# Binder edits against a Lasiodiplodia F-box protein

The target is an F-box domain-containing protein from Lasiodiplodia.

Target sequence: MKSSLTKLAIEWVPVSEPDVEALVLSSPHLTEFRLYSLVASDRRLHGTNFSLLQRALLRAKRLARVDIRLRWWPPHVSAEAIQQVTYDAFRGFAELSHLEELRIPICALMGWEVPERVHEVRGDELLPSSLRTLTLTQGLGEVSGYQWTPWPTAALCWGLLSGASKRLPRLQRLAIQRVPRQEWQVWLQPGSPIGQAAAAEGVEWDASRVGTD

Starting binder: SSPRGRIIASNDDESVVVGFSFGSGSLIITVVKSDSSDDSSSSAIVISFDLDDDDDDDDDEVDELIRRLEEEGVDPTFAVVVLLFSLAFAFL

Structure prediction before any mutation:
């Protein structure tokens, strides 16, 4: 049975990935999807795996807005528990040809580990040509050993902005949110290296919501 | 007393918001249906599940929720919200 849903938001409700997949697959008119998911920090509750959600979202061809947030549960996570969590990065956003707005934790977009040559990342391999706004959040990064610190994240932003006028021709805004303000102070200004790179490609650099929960 | 989570499902005509919160020994589910074009056309269902009972009568509670949604005229399109509710129960 197909549903007439155009918006589905699941905010901090513990649902299974297969149920979310079934709901998305049954909703061919879906244009807006939000998932705020809790990530368990002990061995009985494994980390988030996007494989089923990835397959479902790729079939939701009308998706225009996707908003994904991740939070540790419980909120205090040991470094040992973190090493036991494995993420498959979401692969397939480039195929969502109507996607205009994406808000996502960096680790969900890129994976838990920083690639060796992250500054050479190709935006058109990760993101669709329809994209107008990309918002990156720290998500899950409140823990020791998290690799997406300001420098690798800046290198990611640099790679995404490199040639963006050709690779992501509709991109209007690159934003960073929910990161610690003190660590990110140098990146907050439009005249920062990232702000300058963004301006050269006609992209707004938006750090106005740094530290916003 | 604070909500633990919610699900929002909408189409062009209407919106359903399902809120989940905990009271004294109970899981409280609030379902609010509203007409997208007329904010004076809304209805609400509140169902309370007793959490101190260990037996497997959750199916009866789900059936009651479905029956009440049908009485309120909730479109079958939103029935999937009920399925998500049953699994939220499983995580408790």
């Amino acid at each position: 049975m197909k549903s007439s849903l155009t918006k589905l938001a699941i905010e901090w409700v513990p649902v299974s990935e297969p149920d979310v997949e079934a709901l998305v697959l049954s909703s061919p008119h879906l244009t807006e999807f939000r998932l705020y998911s809790l990530v368990a920090s002990d061995r009985r509750l494994h980390g988030t795996n996007f494989s089923l959600l990835q397959r479902a979202l790729l079939r939701a061809k009308r998706l225009a807005r996707v908003d994904i947030r991740l939070r540790w549960w419980p909120p205090h996570v040991s470094a040992e528990a973190i090493q036991q969590v494995t993420y498959d990065a979401f692969r397939g956003f480039a195929e969502l040809s109507h996607l205009e707005e994406l808000r996502i934790p960096i680790c969900a977009l890129m994976g838990w580990e920083v690639p060796e040559r992250v500054h050479e990342v190709r935006g058109d391999e990760l993101l669709p040509s329809s994209l107008r706004t990309l918002t990156l959040t720290q998500g899950l990064g409140e823990v020791s050993g998290y690799q997406w610190t300001p420098w690798p994240t800046a290198a990611l932003c640099w790679g995404l902005l490199s040639g963006a006028s050709k690779r992501l021709p509709r991109l209007q805004r690159l934003a960073i949110q929910r990161v610690p303000r003190q660590e990110w102070q140098v990146w907050l200004q439009p005249g920062s290296p990232i702000g300058q790179a963004a301006a050269a490609e006609g992209v707004e650099w938006d750090a106005s919501r740094v530290g916003t929960d | 007393s604070s909500p633990r989570g919610r699900i929002i499902a909408s189409n062009d005509d209407e919106s359903v918001v399902v809120g989940f919160s905990f009271g004294s020994g109970s899981l409280i589910i609030t379902v609010v249906k509203s007409d997208s074009s007329d904010d004076s056309s809304s209805s609400a269902i509140v169902i309370s599940f007793d959490l101190d009972d260990d037996d497997d009568d959750d199916d009866d509670e789900v059936d009651e929720l479905i029956r009440r949604l049908e009485e309120e005229g909730v479109d079958p399109t939103f029935a999937v919200v009920v399925l998500l509710f049953s699994l939220a129960f499983a995580f408790l």

All structures here, and all verdicts on whether an edit strengthens, weakens or preserves binding, are computed rather than measured.

## The binder's first strand

The starting design is our baseline, and the first candidate edits its first strand with p.Arg6Leu, p.Ile7Trp and p.Ile8Ala. Arg6 forms backbone hydrogen bonds and a salt bridge with target Glu11, Ile7 rests against target Val13, and Ile8 pairs its backbone with target Ala9. These edits may render the binder far less potent than the baseline. The candidate cannot be placed reliably on the target, so its contacts are unknown, but leucine cannot supply the salt bridge.

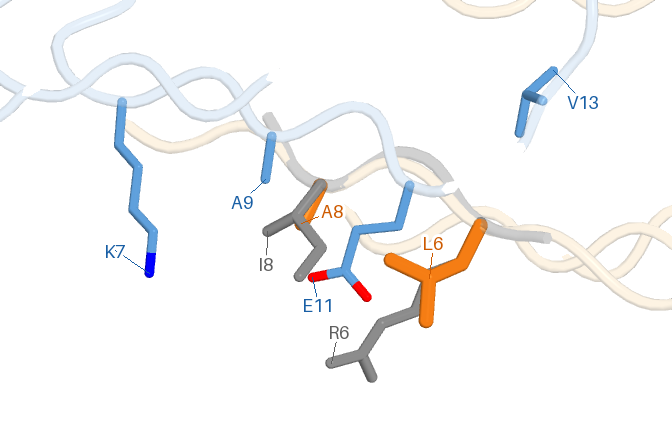
Edits p.Arg6Leu and p.Ile8Ala near target Lys7, Ala9, Glu11 and Val13, with old side chains in gray, new ones in orange and target residues in blue. The close-ups each come from a single predicted structure, whose polar contacts are dashed; some don't hold up in repeat predictions, and the text doesn't count them.

Next come p.Arg4Lys, p.Arg6Lys and p.Ile7Gln. Loop residue Arg4 grazes target Trp12, while Arg6 and Ile7 meet target Glu11 and Val13. Basically, the set pushes predicted binding sharply downward. Again no trustworthy pose emerges. Both lysines preserve positive charge, so either arginine's shape matters or polar glutamine suits the hydrophobic spot poorly.

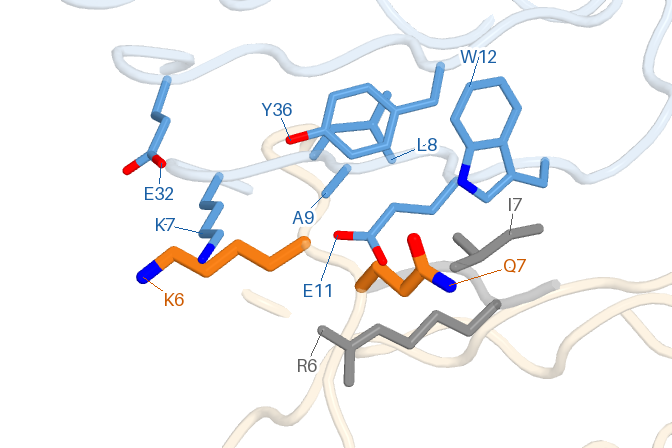
Edits p.Arg6Lys and p.Ile7Gln, overlaid on the baseline's pose, near target Leu8, Ala9, Glu11 and Trp12.

Another candidate pairs p.Ile7Trp with p.Asp12Asn. Ile7 contacts target Val13, and Asp12, in the loop after the strand, brushes target Thr6. With this pair, the binder is expected to end up binding worse. Its placement is uncertain, though tryptophan may be too bulky beside the paired strands.

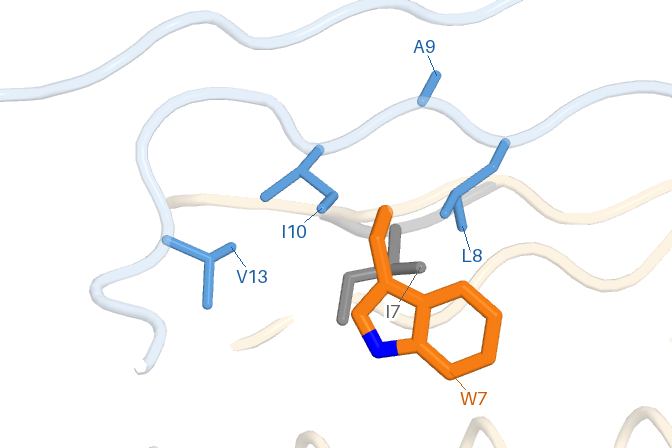
Edit p.Ile7Trp near target Leu8, Ala9, Ile10 and Val13.

The edits p.Arg6Ser, p.Asn11Lys and p.Leu84Met are more scattered. Arg6 holds target Glu11, Asn11 hydrogen-bonds to target Ser4, and Leu84, on the second helix, lies against target Val15 and Asp19. The trio may leave the binder much less potent. There is no dependable model of the complex, but polar links at both ends of the strand are plausibly lost.

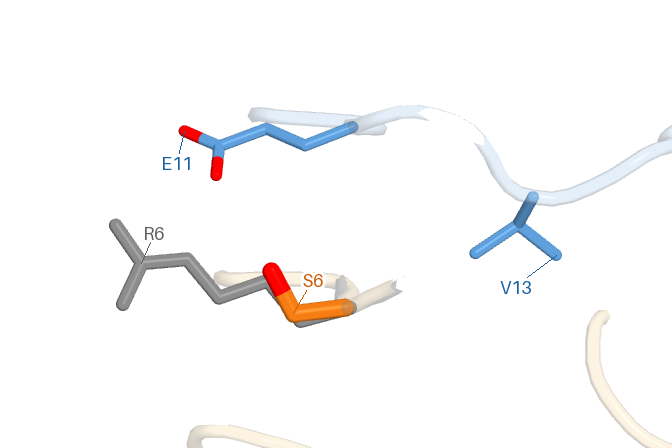
Edit p.Arg6Ser near target Glu11 and Val13.

Now consider p.Arg6Asn, p.Ile7Met and p.Ser10Tyr. Besides the contacts of Arg6 and Ile7 with target Glu11 and Val13, this involves Ser10, whose backbone bonds to target Thr6 and Lys7. Basically, predicted binding falls a long way. The pose is unresolved. Asparagine lacks arginine's reach and charge, and tyrosine might crowd the strand's end.

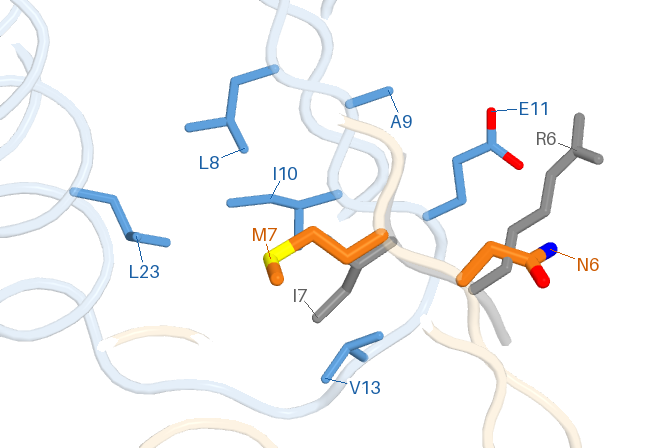
Edits p.Arg6Asn and p.Ile7Met near target Ile10, Glu11, Val13 and Leu23.

The next candidate combines p.Ile7Thr, p.Asn11Ser and p.Asp12Lys, at residues that touch target Val13, Ser4 and, faintly, Thr6. As for these edits, the binder ends up with far worse predicted binding. No convincing pose appears even with Arg6 intact, suggesting that the salt bridge alone is not enough.

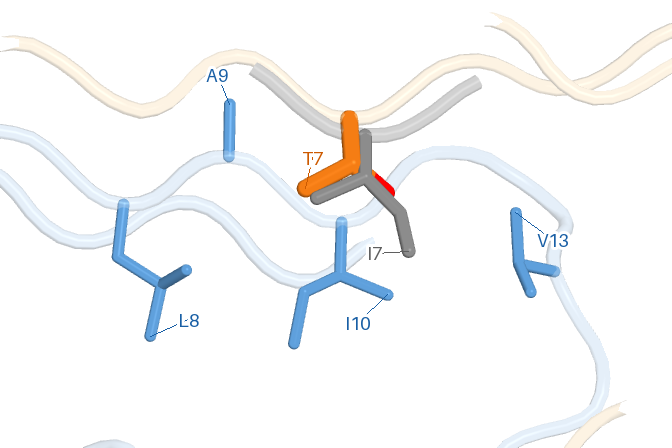
Edit p.Ile7Thr near target Leu8, Ala9, Ile10 and Val13.

With p.Gly5Glu, p.Arg6Glu and p.Ser10Asp, acidic residues enter the strand and the loop before it. Gly5 skims target Glu11, Trp12 and Val13, Arg6 pairs with that Glu11, and Ser10 bonds to target Thr6 and Lys7. The changes may make the binder far less potent. Its position is again uncertain, but repulsion from target Glu11 is a reasonable suspect.

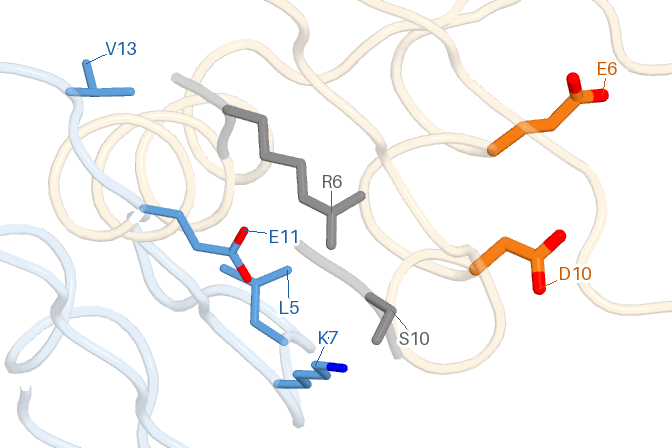
Edits p.Arg6Glu and p.Ser10Asp, overlaid on the baseline's pose, near target Leu5, Lys7, Glu11 and Val13.

## Around the target's N-terminus and Trp12

The following candidate carries p.Gly5Ser, p.Ala9Ile and p.Thr77Asp. Gly5 sits loosely by target Trp12, Ala9 touches target Leu5, and helix residue Thr77 meets target Ser3 and Leu5. Basically, these edits push predicted binding upward, and all three enter the baseline. Ser5 hydrogen-bonds to the backbone of target Trp12, Ile9 reaches target Leu5 and Leu8, and Asp77 keeps target Ser3 while bonding to the backbone of target Ser4. Added hydrogen bonds and fuller hydrophobic packing probably help, though no edit can be credited alone.

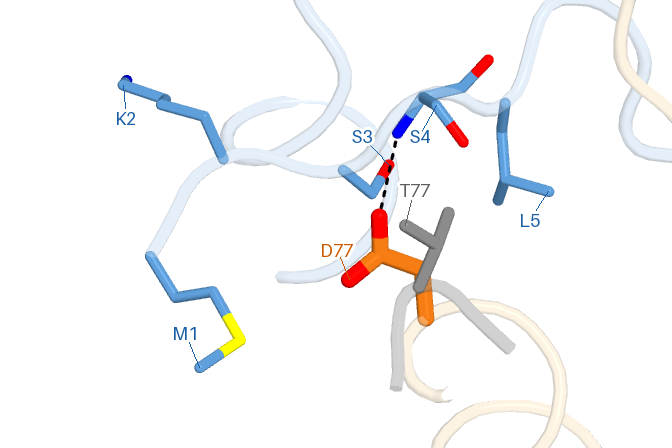
Edit p.Thr77Asp beside target Met1, Lys2, Ser3, Ser4 and Leu5.

Next are p.Pro3Leu, p.Phe20Thr and p.Phe89Ala. Loop residue Pro3 leans on target Trp12, second-strand Phe20 on target Val13, and helix residue Phe89 on target Val13 and Pro14. With these, the binder is predicted to bind about as well as before, so the baseline stays. Leu3 extends to target Leu38, Arg71 and Trp73, while Thr20 loses steady contact and Ala89 only grazes target Val13. Binder Phe85 shifts toward that valine, away from target Val15 and Leu23. Gains and losses may cancel.

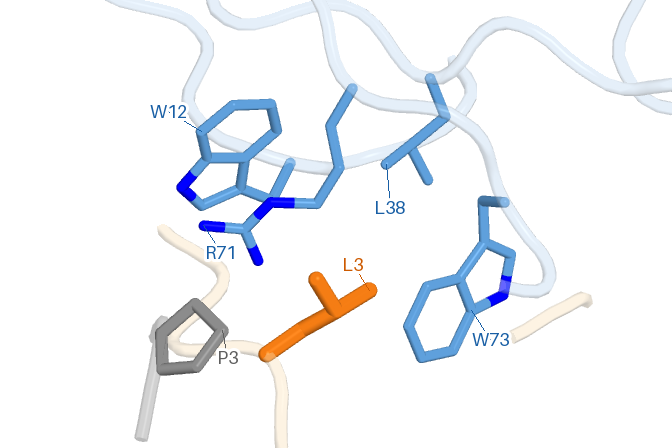
Edit p.Pro3Leu among target Trp12, Leu38, Arg71 and Trp73.

The edits p.Arg6Ser, p.Phe20Leu and p.Asp77Asn follow. Arg6 bridges to target Glu11 despite the nearby positive charge of target Arg34, Phe20 touches target Val13, and Asp77 contacts target Ser3 and Ser4. This combination may render the binder far less potent than the baseline. Ser6 retains the backbone pairing and hydrogen-bonds to target Glu11, but the salt bridge is gone. Leu20 still meets target Val13, whereas Asn77 merely brushes target Lys2. The likely cost lies in the lost charge pair, the loosened hold at binder position 77, or both.

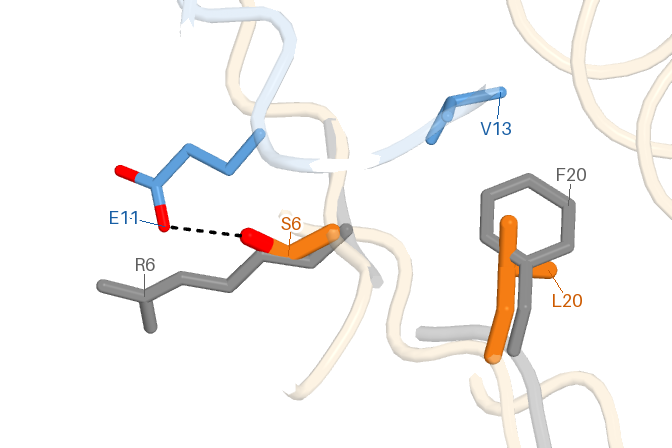
Edits p.Arg6Ser and p.Phe20Leu near target Glu11 and Val13.

Another candidate joins p.Pro3Leu, p.Ser10Ala and p.Lys33Ile. Pro3 touches target Trp12, Ser10 bonds to target Thr6 and Lys7, and third-strand Lys33 has no lasting target contact. Basically, predicted binding goes nowhere, and the baseline is unchanged. Leu3 adds target Arg71, and Ile33 stays off the interface. Ala10 keeps the same hydrogen bonds, as expected when they come from the backbone.

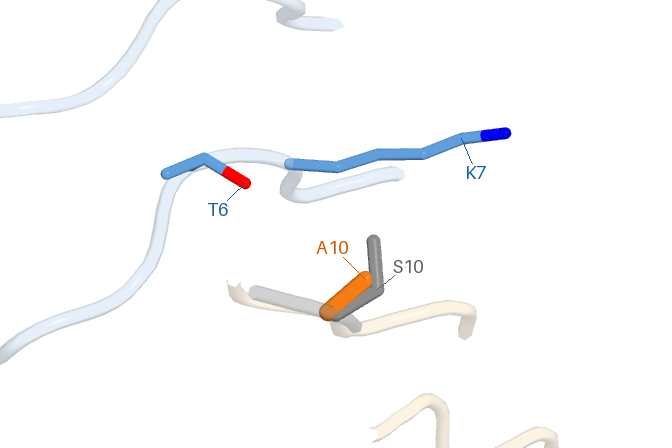
Edit p.Ser10Ala opposite target Thr6 and Lys7.

Now p.Pro3Leu comes with p.Ile7Leu. Pro3 lies against target Trp12, and Ile7 against target Ile10 and Val13. As for this pair, the binder ends up with better predicted binding, and both edits join the baseline. Leu3 spans target Trp12, Leu38 and Arg71. Leu7 only skims target Leu8, Ala9 and Ile10, but binder Phe85 gains target Val13. Since Leu3 gave no net gain with other partners, repacking around Leu7 may contribute.

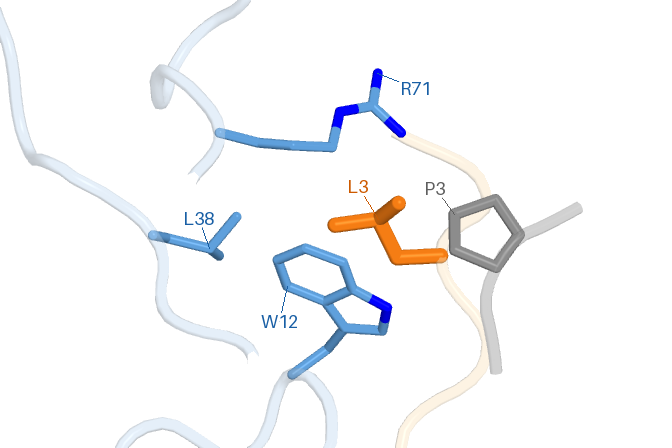
Edit p.Pro3Leu against target Trp12, Leu38 and Arg71.

The next set is p.Ser1Met, p.Leu3Gln and p.Asn11Gln. Ser1 has no steady partner, Leu3 contacts target Trp12, Leu38 and Arg71, and Asn11 hydrogen-bonds to target Ser4. These edits may leave the binder much less potent. Met1 stays free, Gln3 loses target Arg71, and Gln11 touches target Ser4 without the hydrogen bond. The longer amide may misalign that bond, while Gln3 puts a polar group on a largely hydrophobic patch.

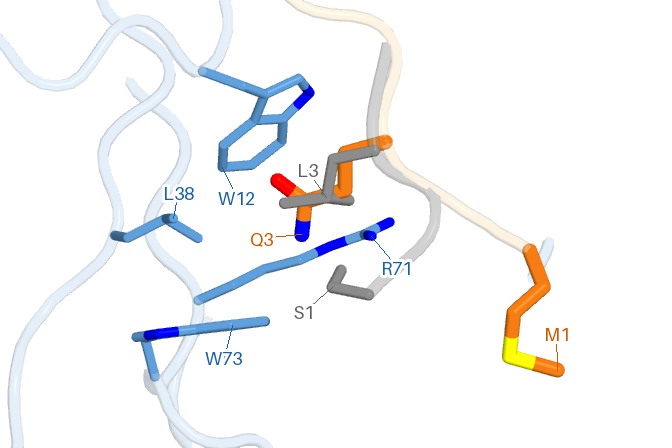
Edits p.Leu3Gln and p.Ser1Met near target Trp12, Leu38, Arg71 and Trp73.

## The second helix and neighboring strands

One candidate combines the reversion p.Leu7Ile with p.Phe89His. Leu7 lightly contacts the target's strand, and Phe89 covers target Val13 and Pro14. Basically, the pair pushes predicted binding downward. Ile7 regains target Val13, but binder Phe85 loses it, and His89 retains only target Pro14. Poorer aromatic cover of that valine is a possible cause.

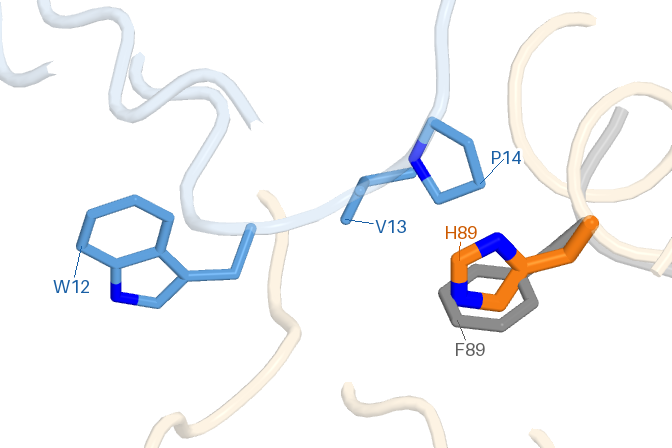
Edit p.Phe89His near target Trp12, Val13 and Pro14.

Then come p.Arg4Lys, p.Ser10Ala and p.Ser21Asp. Arg4 grazes target Glu11 and Trp12, Ser10 pairs with target Thr6 and Lys7, and second-strand Ser21 makes no stable target contact. Here the binder is expected to end up binding worse. The edited positions keep their contact patterns, yet binder Phe20 loses target Val13 and binder Phe89 loses target Pro14. Aspartate is often unfavorable in strands and might disturb neighboring Phe20, but that is speculative.

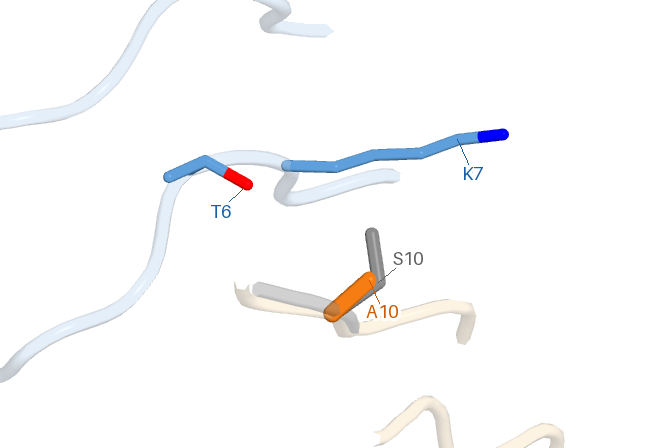
Edit p.Ser10Ala beside target Thr6 and Lys7.

Consider p.Leu3Tyr with p.Phe78Asn. Leu3 sits against target Trp12, Leu38 and Arg71, and helix residue Phe78 against target Leu5. These edits may leave the binder about as potent as the baseline, which is retained. Tyr3 adds target Trp73, and binder Asp77 gains hydrogen bonds to target Ser4, but Asn78 scarcely reaches target Leu5. The added contacts may offset the lost hydrophobic cover.

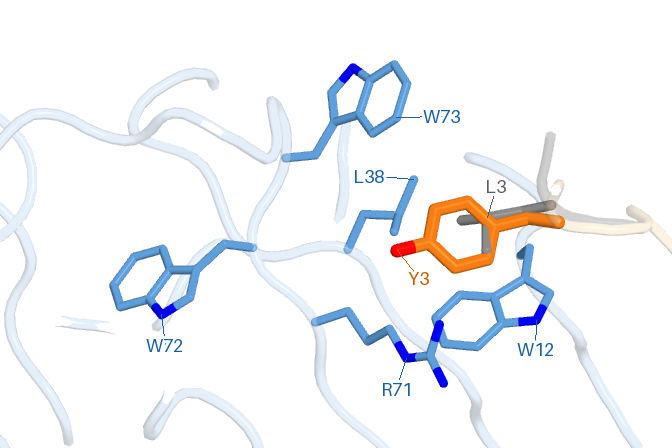
Edit p.Leu3Tyr among target Trp12, Leu38, Arg71, Trp72 and Trp73.

Next, p.Ser1Asn accompanies p.Ile9Phe. Ser1 is free of steady contacts, and Ile9 now rests on target Leu5. Basically, predicted binding moves downward. Asn1 remains unengaged, while Phe9 touches target Leu5 and Leu8. Binder Leu7 gains target Ile10 and Val13, but binder Phe85 loses that valine. The larger ring may shift the packing unfavorably despite its extra reach.

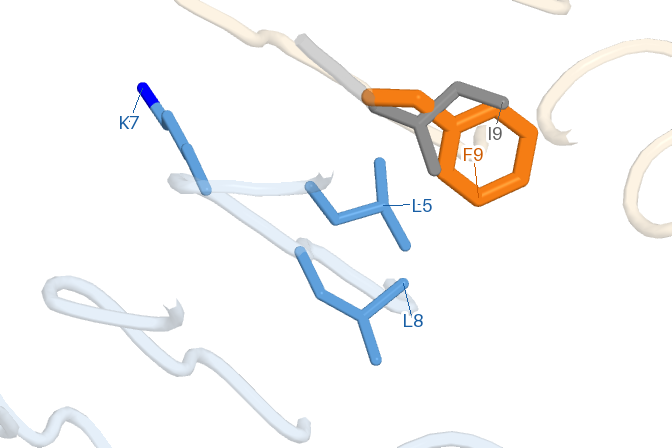
Edit p.Ile9Phe near target Leu5, Lys7 and Leu8.

Another candidate brings together p.Asp39Pro, p.Leu84Met and p.Phe89Ala. Loop residue Asp39 has no steady target partner, Leu84 only brushes target Asp19, and Phe89 contacts target Val13 and Pro14. As for these edits, the binder ends up with better predicted binding, and all three are kept. Met84 reaches target Leu23, while neither Pro39 nor Ala89 engages the target. Flexible, hydrophobic methionine plausibly seats the helix better, though the edits' separate effects are unknown.

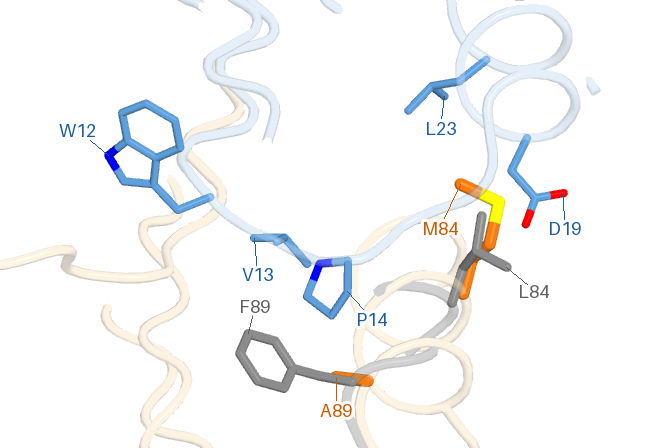
Edits p.Phe89Ala and p.Leu84Met near target Trp12, Val13, Pro14, Asp19 and Leu23.

## The interface as a whole

That candidate is the best overall, with a confidently modelled interface and far better predicted binding than the start. It carries p.Pro3Leu, p.Gly5Ser, p.Ile7Leu, p.Ala9Ile, p.Asp39Pro, p.Thr77Asp, p.Leu84Met and p.Phe89Ala.

Final binder: SSLRSRLIISNDDESVVVGFSFGSGSLIITVVKSDSSDPSSSSAIVISFDLDDDDDDDDDEVDELIRRLEEEGVDPDFAVVVLMFSLAAAFL

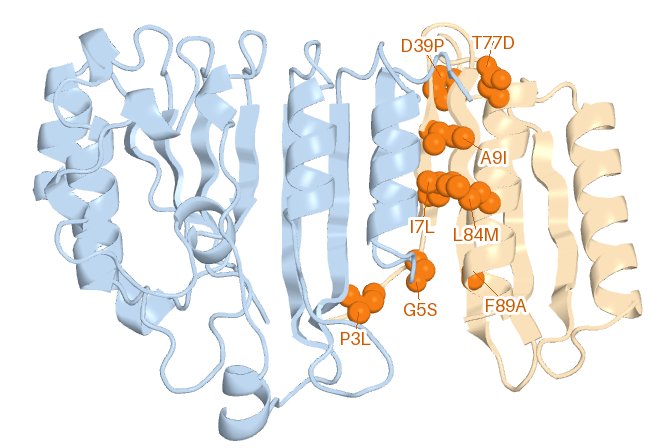
The whole final complex, with the target pale blue, the binder pale orange and side chains that differ from the start as orange spheres.

The predictions favor a binder strand whose positions 6, 8 and 10 pair through their backbones with the target's Thr6 to Glu11 stretch. They favor arginine at binder position 6, facing target Glu11, and asparagine at 11, bonding to target Ser4. Every candidate replacing either fares far worse, although always alongside other edits. Small polar side chains, as in binder Ser5 and Asp77, appear to suit the target's Trp12 backbone and N-terminal loop.

Around that strand, the predictions favor hydrophobic cover: binder Leu3 on target Trp12 and its neighbors, Ile9 and Phe78 on target Leu5, Phe20 on target Val13, and Met84 on target Leu23. Binder Phe85 spans target Ile10, Val13, Val15 and Leu23, whereas a ring at binder position 89 seems dispensable. With the same caution about combined edits, the predictions argue against acidic residues facing target Glu11, polar or very bulky side chains at binder position 7, glutamine at 3 and phenylalanine at 9.